Nanobody substitutions against a VOC domain-containing protein

The target is a VOC domain-containing protein from Pseudomonadota, and the sequence shown may be only one domain of it. The nanobody sits on a mostly helical surface, rich in alanines and bordered by acidic residues.

Target sequence: MQLLDHVSISVPDIDLARPFYDAIMAALGAAKVYDRPTALGYGERCNANDTASTFLAVYLDPAEVGASKRHWCFKAASREQVDGFFEAGLATGGQSDGEPGLRPHYHDDYYGAFLVDPAGNRVEAVCHASVPASTS

Starting nanobody: QVQLVESGGGLVQAGGSLRLSCAASGSTFSNLFVGWYRQAPGKQRELVAAITAKGFAFYGDFVKGRFTISRGNAKNTVYLQMNSLSVEDTAVYYCAAFERSKSGPTPTYWGQGTQVTVSS

Predicted complex (target, then binder):
């Protein structure tokens, strides 16, 4: 059973955040759920027929200062999506918090990348899927 | 100081295809993240497709495999091939570029837009 139904990130400037989150979420293949003056939504909402989906909300909070150690990690379907998440985020106002690569101290196939959003929030994407051996 | 000029819009029948071009002028094209956005009347602008400086391409969820973004070799041009068009694709299509910055906000440049109209 997936524990999380949804999580949120607060940003003090939603217009600055929108191009960043639109880009990184599209790179991961996540759908945009809503775009409002005070909130952005990505992923999939549950309903009576789907109780396992999760989504991310990005809320406008003008008092947010972004000095948090909080960290959210998003699933990627491929290592290519992790690379795309990282490059897209850097291009749209994010900063590197760890380049794409293996993190074998978690497990042998843990492939992750880390970003800081324009407001200072920490986000990660990870792919757990094994890469097929070449013609070994 | 990047200028973007879109071309290739027009009227097309449902099920048809169009190829949009975004020509960039300026010394920074190789560092640009380039995206296509669209805006229909009364709707918010939405990301259609984007391509990173290294060539990674990705798409809005509504594209569903119908469109392909690519970078033109040595022509400072980004293309959007749009296939299987429907009336819901009718919008003004804008090219946007994000210039990578070492510090401060990332500069953003917009084209003037090109109209795409899909008739039934």
């Amino acid at each position: 059973m997936q524990l999380l139904d949804h999580v949120s990130i607060s940003v003090p400037d939603i217009d600055l955040a929108r191009p960043f989150y639109d880009a990184i979420m599209a790179a991961l293949g996540a759908a945009k759920v809503y775009d409002r003056p005070t909130a952005l939504g990505y992923g999939e909402r549950c309903n009576a027929n789907d109780t396992a989906s999760t989504f991310l909300a990005v809320y406008l909070d003008p008092a947010e200062v972004g000095a948090s150690k909080r960290h959210w990690c998003f699933k990627a379907a491929s290592r290519e999506q992790v690379d795309g998440f990282f490059e897209a985020g850097l291009a749209t106002g994010g900063q590197s918090d760890g380049e794409p690569g293996l993190r074998p101290h978690y497990h042998d196939d843990y492939y992750g990348a880390f970003l800081v959003d324009p407001a200072g929030n920490r986000v990660e994407a990870v792919c757990h899927a094994s890469v097929p051996a070449s013609t070994s | 100081q990047v200028q973007l000029v879109e071309s290739g819009g027009g009227l097309v029948q449902a099920g048809g295809s169009l190829r949009l071009s975004c020509a960039a002028s300026g010394s920074t094209f190789s560092n640009l993240f380039v995206g296509w956005y669209r805006q229909a009347p009364g709707k918010q602008r939405e990301l259609v497709a984007a391509i990173t400086a290294k060539g990674f391409a990705f798409y809005g969820d509504f594209v569903k495999g119908r469109f392909t973004i690519s970078r033109g070799n040595a022509k400072n041009t980004v293309y959007l091939q749009m296939n299987s068009l429907s009336v819901e694709d009718t919008a003004v299509y804008y090219c946007a570029a994000f210039e990578r910055s070492k510090s401060g906000p990332t500069p953003t440049y917009w084209g003037q837009g090109t109209q795409v109209t899909v008739s039934s």

Numbering is sequential along each chain and follows no antibody scheme. At the start, the binder's CDR2 supplies most of the interface, spanning the target's helical stretches around A27 and E87. Each mutant carries one binder substitution and is compared with the parent, meaning the best design so far. All structures and outcomes here are computed predictions, and none has been checked by experiment.

Mutant 1. A53S adds a hydroxyl to a CDR2 alanine that only grazes target E87. The mutant is far less likely to bind, by the model. No reliable pose emerges, but a polar group may be hard to accommodate at this point in the loop.

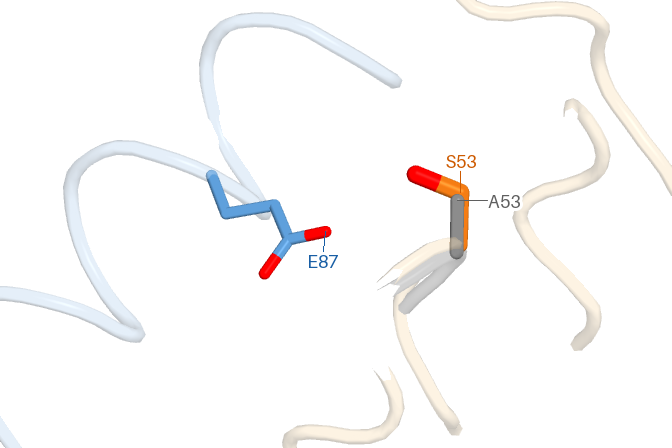
A53S overlaid on the parent's pose, with the old side chain in gray, the new one in orange and target E87 in blue. Throughout, dashed lines are the polar contacts of just the one model drawn; only those that persist from model to model count as bonds in the text.

Mutant 2. F56S replaces a CDR2 ring that lies against target A27, E80, Q81 and G84. This is predicted to diminish binding sharply, and the nanobody cannot be placed with confidence. Alanine and glycine leave room for a large flat side chain, which serine probably cannot replace.

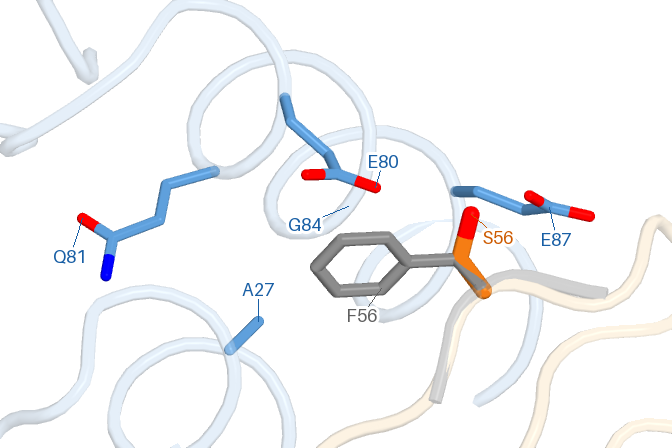
F56S on the parent's pose, with target A27, E80, Q81, G84 and E87.

Mutant 3. T52R changes a CDR2 threonine that rests on target E87 and hydrogen-bonds to it. The mutant is far inferior by the score and has no dependable pose. Arginine could in principle pair with glutamate, but it is probably too long for this space.

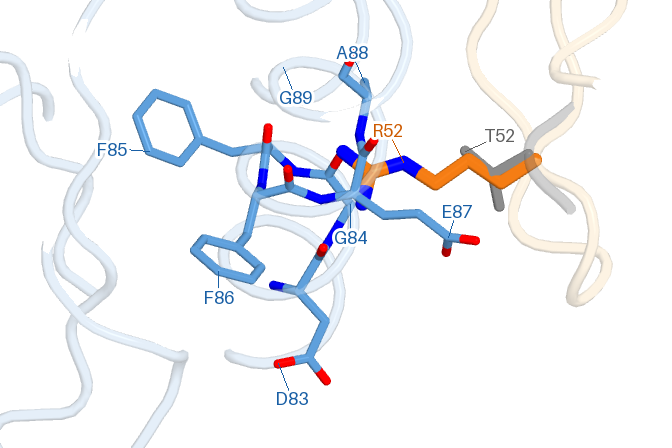
T52R on the parent's pose, beside target residues D83 through G89.

Mutant 4. F58L puts leucine in place of a CDR2 phenylalanine covering target A23, A26, A27 and A88. The substitution is predicted to be strongly deleterious. Its contacts are uncertain, but a shorter, branched side chain may fit this alanine patch poorly despite being hydrophobic.

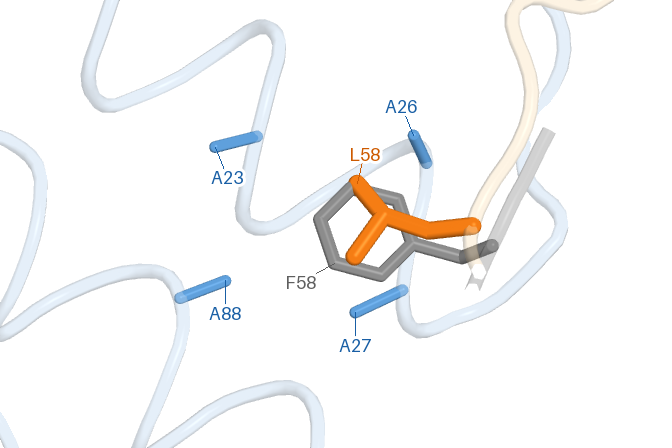
F58L with target A23, A26, A27 and A88.

Mutant 5. L32M alters a CDR1 residue with no lasting target contact. It is predicted to boost binding, and this mutant becomes the parent. M32 also stays off the target, while binder K54 gains a salt bridge to target D83. The benefit may be indirect, perhaps through the way the loops settle.

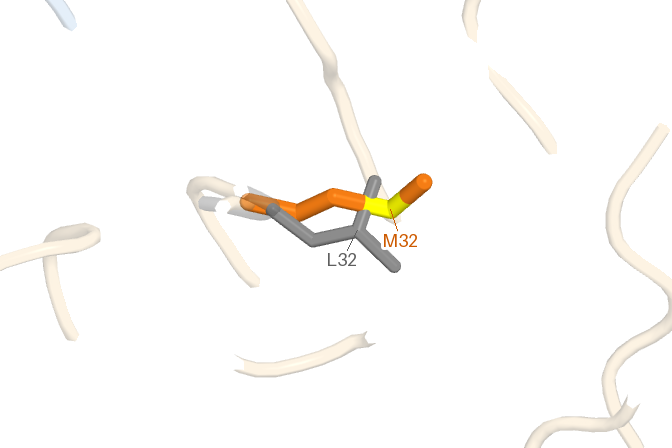
L32M with the earlier binder laid onto the new pose and no target residue near enough to draw.

Mutant 6. Y59I replaces a CDR2 tyrosine that just brushes target A26. By the model, the mutant is much less likely to bind, and its placement is unresolved. So light a contact does not explain the loss, though the tyrosine may help support CDR2.

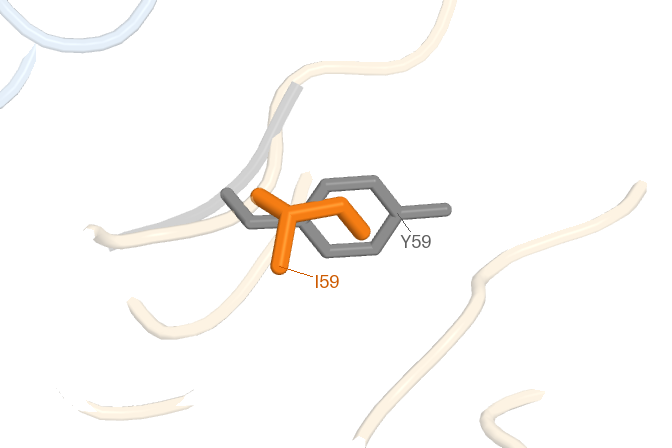
Y59I on the parent's pose, with no target residue in drawing range.

Mutant 7. F58M exchanges the ring, which in this parent touches target A26, A27 and A88, for a flexible, unbranched chain. The mutant is superior by the score and is carried forward. M58 keeps those contacts and reaches target A23, suggesting that it molds to the patch. Binder F33 trades target E87 for A23 and T92, binder L47 shifts from target A23 to D22, and the salt bridge from binder K54 is lost.

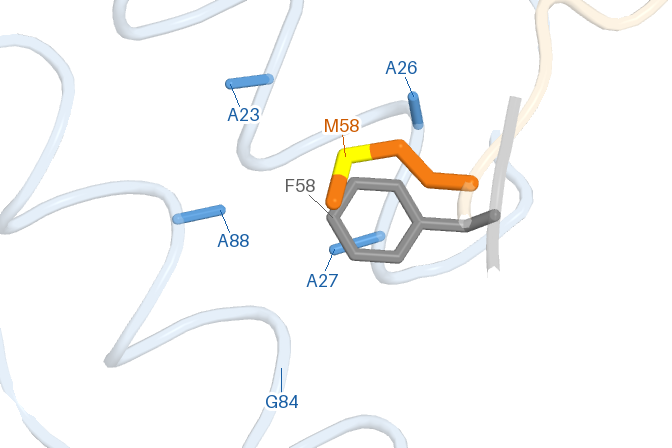
F58M with target A23, A26, A27, G84 and A88.

Mutant 8. A53S is made in a parent where the alanine has a backbone hydrogen bond to target E87. It is predicted to diminish binding greatly. S53 makes no stable contact, and binder K54 loses its own backbone bond to E87, while binder T52 and M58 leave target A88 and A23, respectively. In CDR3, S103 gains a hydrogen bond to the backbone of target L90 and P105 meets target L16, but these apparently cannot make up for an unsettled CDR2.

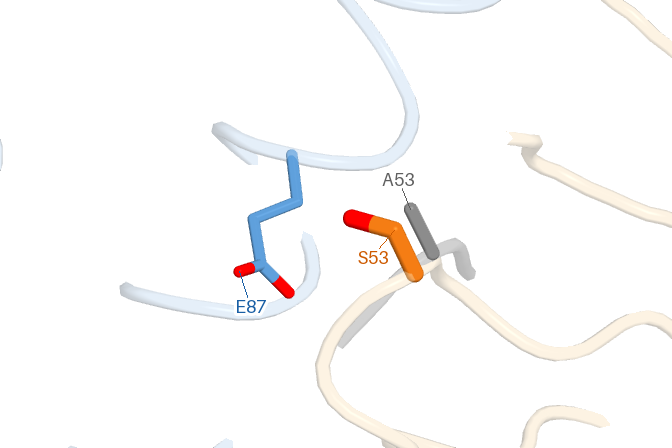
A53S beside target E87.

Mutant 9. F98L shortens a CDR3 residue that rests against target P19 and T92. The change is predicted to be highly deleterious. L98 retains only T92, and binder L47 and T52 lose touch with target D22 and A88, respectively. The ring's reach is probably needed to bridge the two helical stretches.

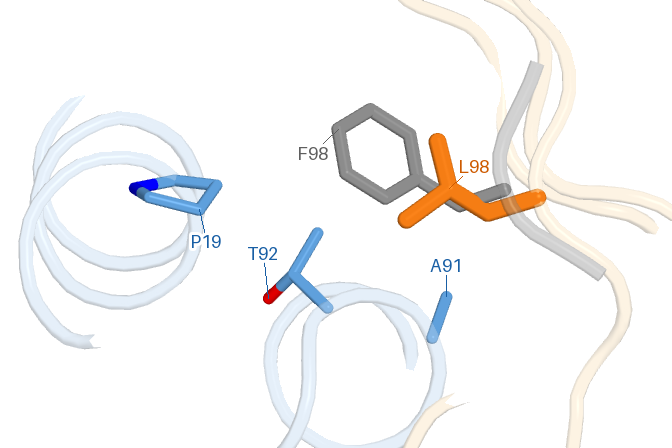
F98L with target P19, A91 and T92.

Mutant 10. T52H replaces the threonine that hydrogen-bonds to target E87 and now also touches A88. The mutant is much inferior by the score, with no trustworthy pose. Histidine can form hydrogen bonds, but its ring is likely too bulky this close to the helix.

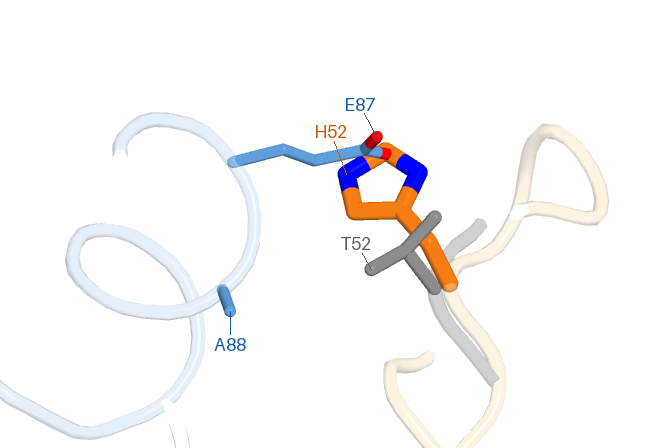
T52H on the parent's pose, with target E87 and A88.

Mutant 11. F56S, now alongside M32 and M58, removes the ring that contacts target A27, E80, Q81 and G84. Binding is far less likely, by the model, and no clear pose is found. The methionines do not appear to compensate for the missing ring.

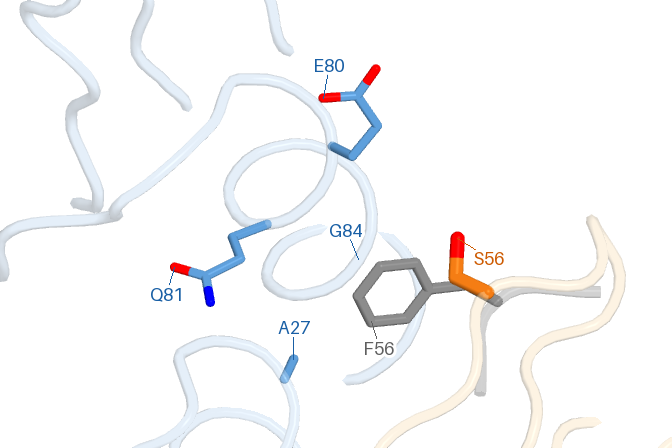
F56S with target A27, E80, Q81 and G84.

Mutant 12. R100G removes a CDR3 side chain that leans on target L90. The substitution is predicted to be neutral, and the parent is kept. G100 only skims target A91, so the arginine's contact seems to contribute little.

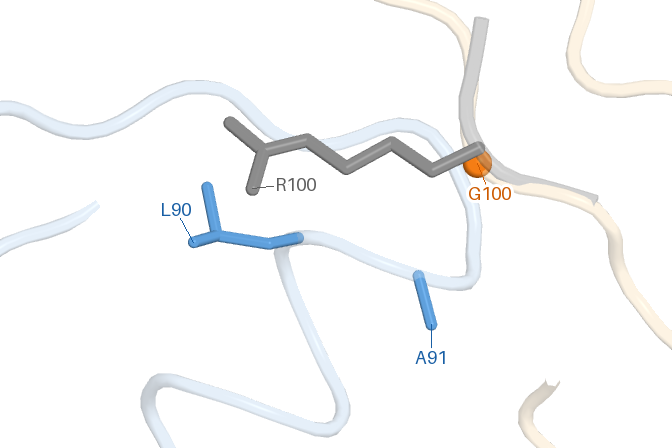
R100G with target L90 and A91.

Mutant 13. T52R is made in the current parent, where threonine hydrogen-bonds to target E87 and sits against E87 and A88. It is predicted to diminish binding severely. The pose is again uncertain, and crowding would account for the results with both arginine and histidine.

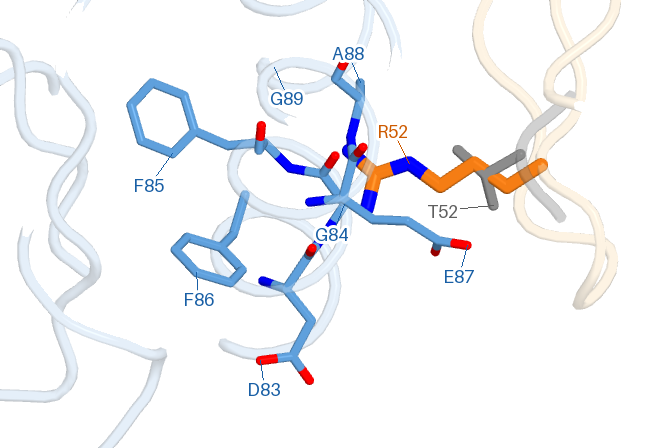
T52R overlaid on the parent's pose, with the target stretch from D83 to G89.

Mutant 14. T108V swaps a hydroxyl for a methyl at a CDR3 position with no persistent target contact. It is predicted to be beneficial and joins the parent. V108 makes no steady contact either, so the interface does not explain the gain.

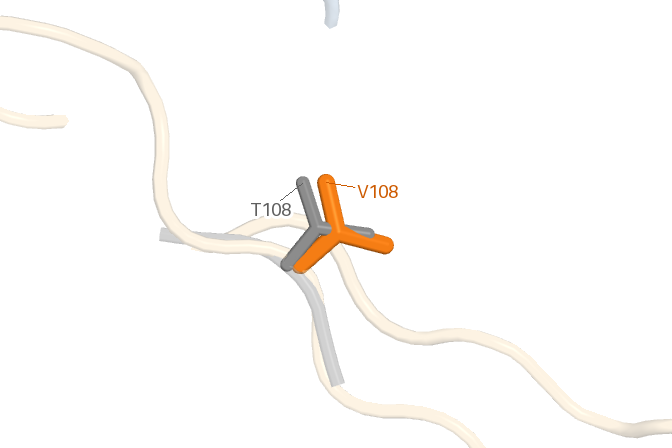
T108V, with no target residue close enough to show.

Mutant 15. F98L, now alongside V108, replaces the ring lying on target P19 and T92. The mutant is far inferior by the score and cannot be positioned reliably. As before, leucine seems too short to span these residues.

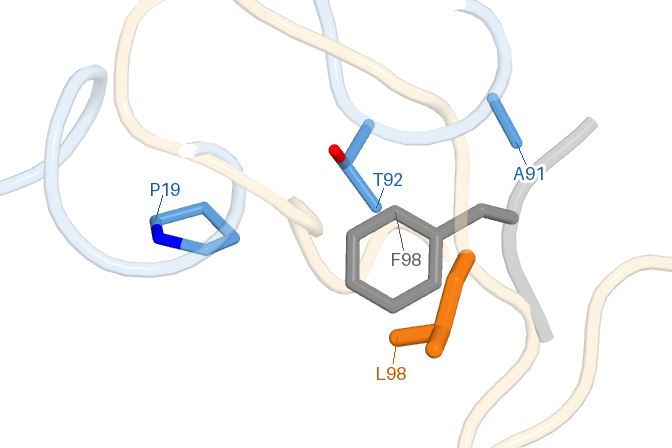
F98L on the parent's pose, with target P19, A91 and T92.

Mutant 16. F56S is made in the V108 parent, whose ring covers target A27, Q81 and G84. It is predicted to be strongly deleterious. S56 makes only glancing contact with target G84 and E87, and binder M58 loses target A23, although binder R100 gains target A91. The loss of buried nonpolar surface is the likely cause.

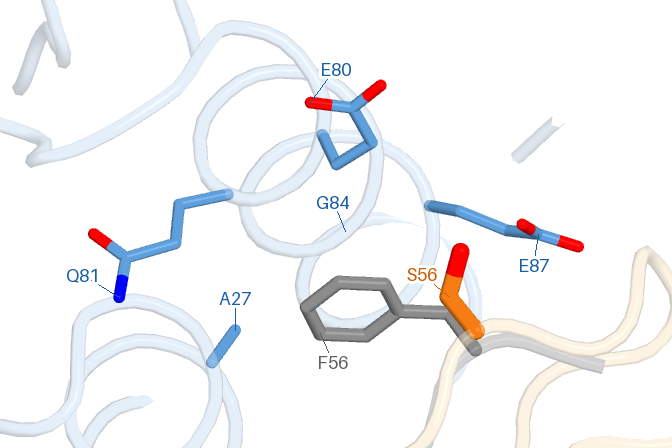
F56S with target A27, E80, Q81, G84 and E87.

Mutant 17. M58V puts a short, branched residue where methionine reaches target A23, A26, A27 and A88. The mutant is much less likely to bind, by the model. V58 keeps only A26 and A27, and binder F56 loses target Q81. Valine, like leucine, probably lacks the reach and shape to cover the patch.

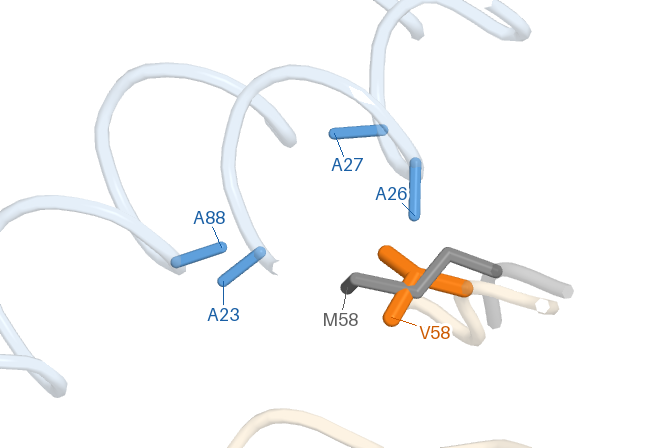
M58V with target A23, A26, A27 and A88.

The best design is mutant 14, which carries L32M, F58M and T108V. It is far superior to the starting nanobody by the score, and its interface is predicted with confidence.

Final nanobody: QVQLVESGGGLVQAGGSLRLSCAASGSTFSNMFVGWYRQAPGKQRELVAAITAKGFAMYGDFVKGRFTISRGNAKNTVYLQMNSLSVEDTAVYYCAAFERSKSGPTPVYWGQGTQVTVSS

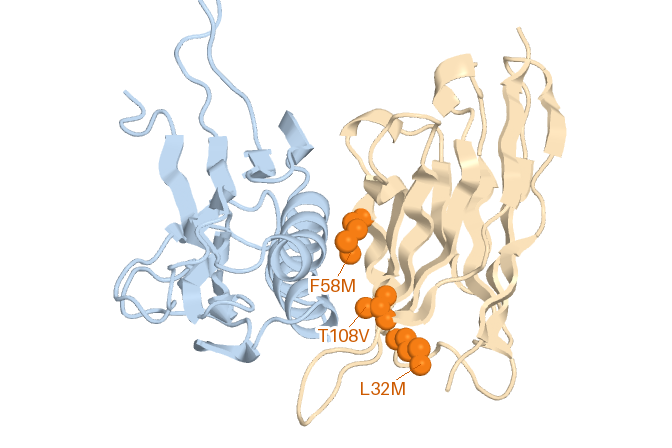
The final complex, with the target in pale blue, the binder in pale orange and the side chains from L32M, F58M and T108V as orange spheres.

The predictions favor a binder that lays large hydrophobic side chains over this target's small helical residues. Phenylalanine is favored at binder position 56, over target A27, Q81 and G84, and at position 98, between target P19 and T92. Position 58 needs reach across target A23, A26, A27 and A88, with methionine preferred to phenylalanine. Binder F33 covers neighboring alanines and target T92, but was not varied.

Near target E87, the predictions favor small residues: threonine at binder position 52 for its hydrogen bond, and alanine at 53, where the CDR2 backbone also bonds to the glutamate. Tyrosine is preferred to isoleucine at 59, binder M32 and V108 help without steady contact, and the side chain at 100 appears dispensable. The changes to avoid in the binder are bulky residues at 52, serine at 53 or 56, leucine or valine at 58, and leucine at 98.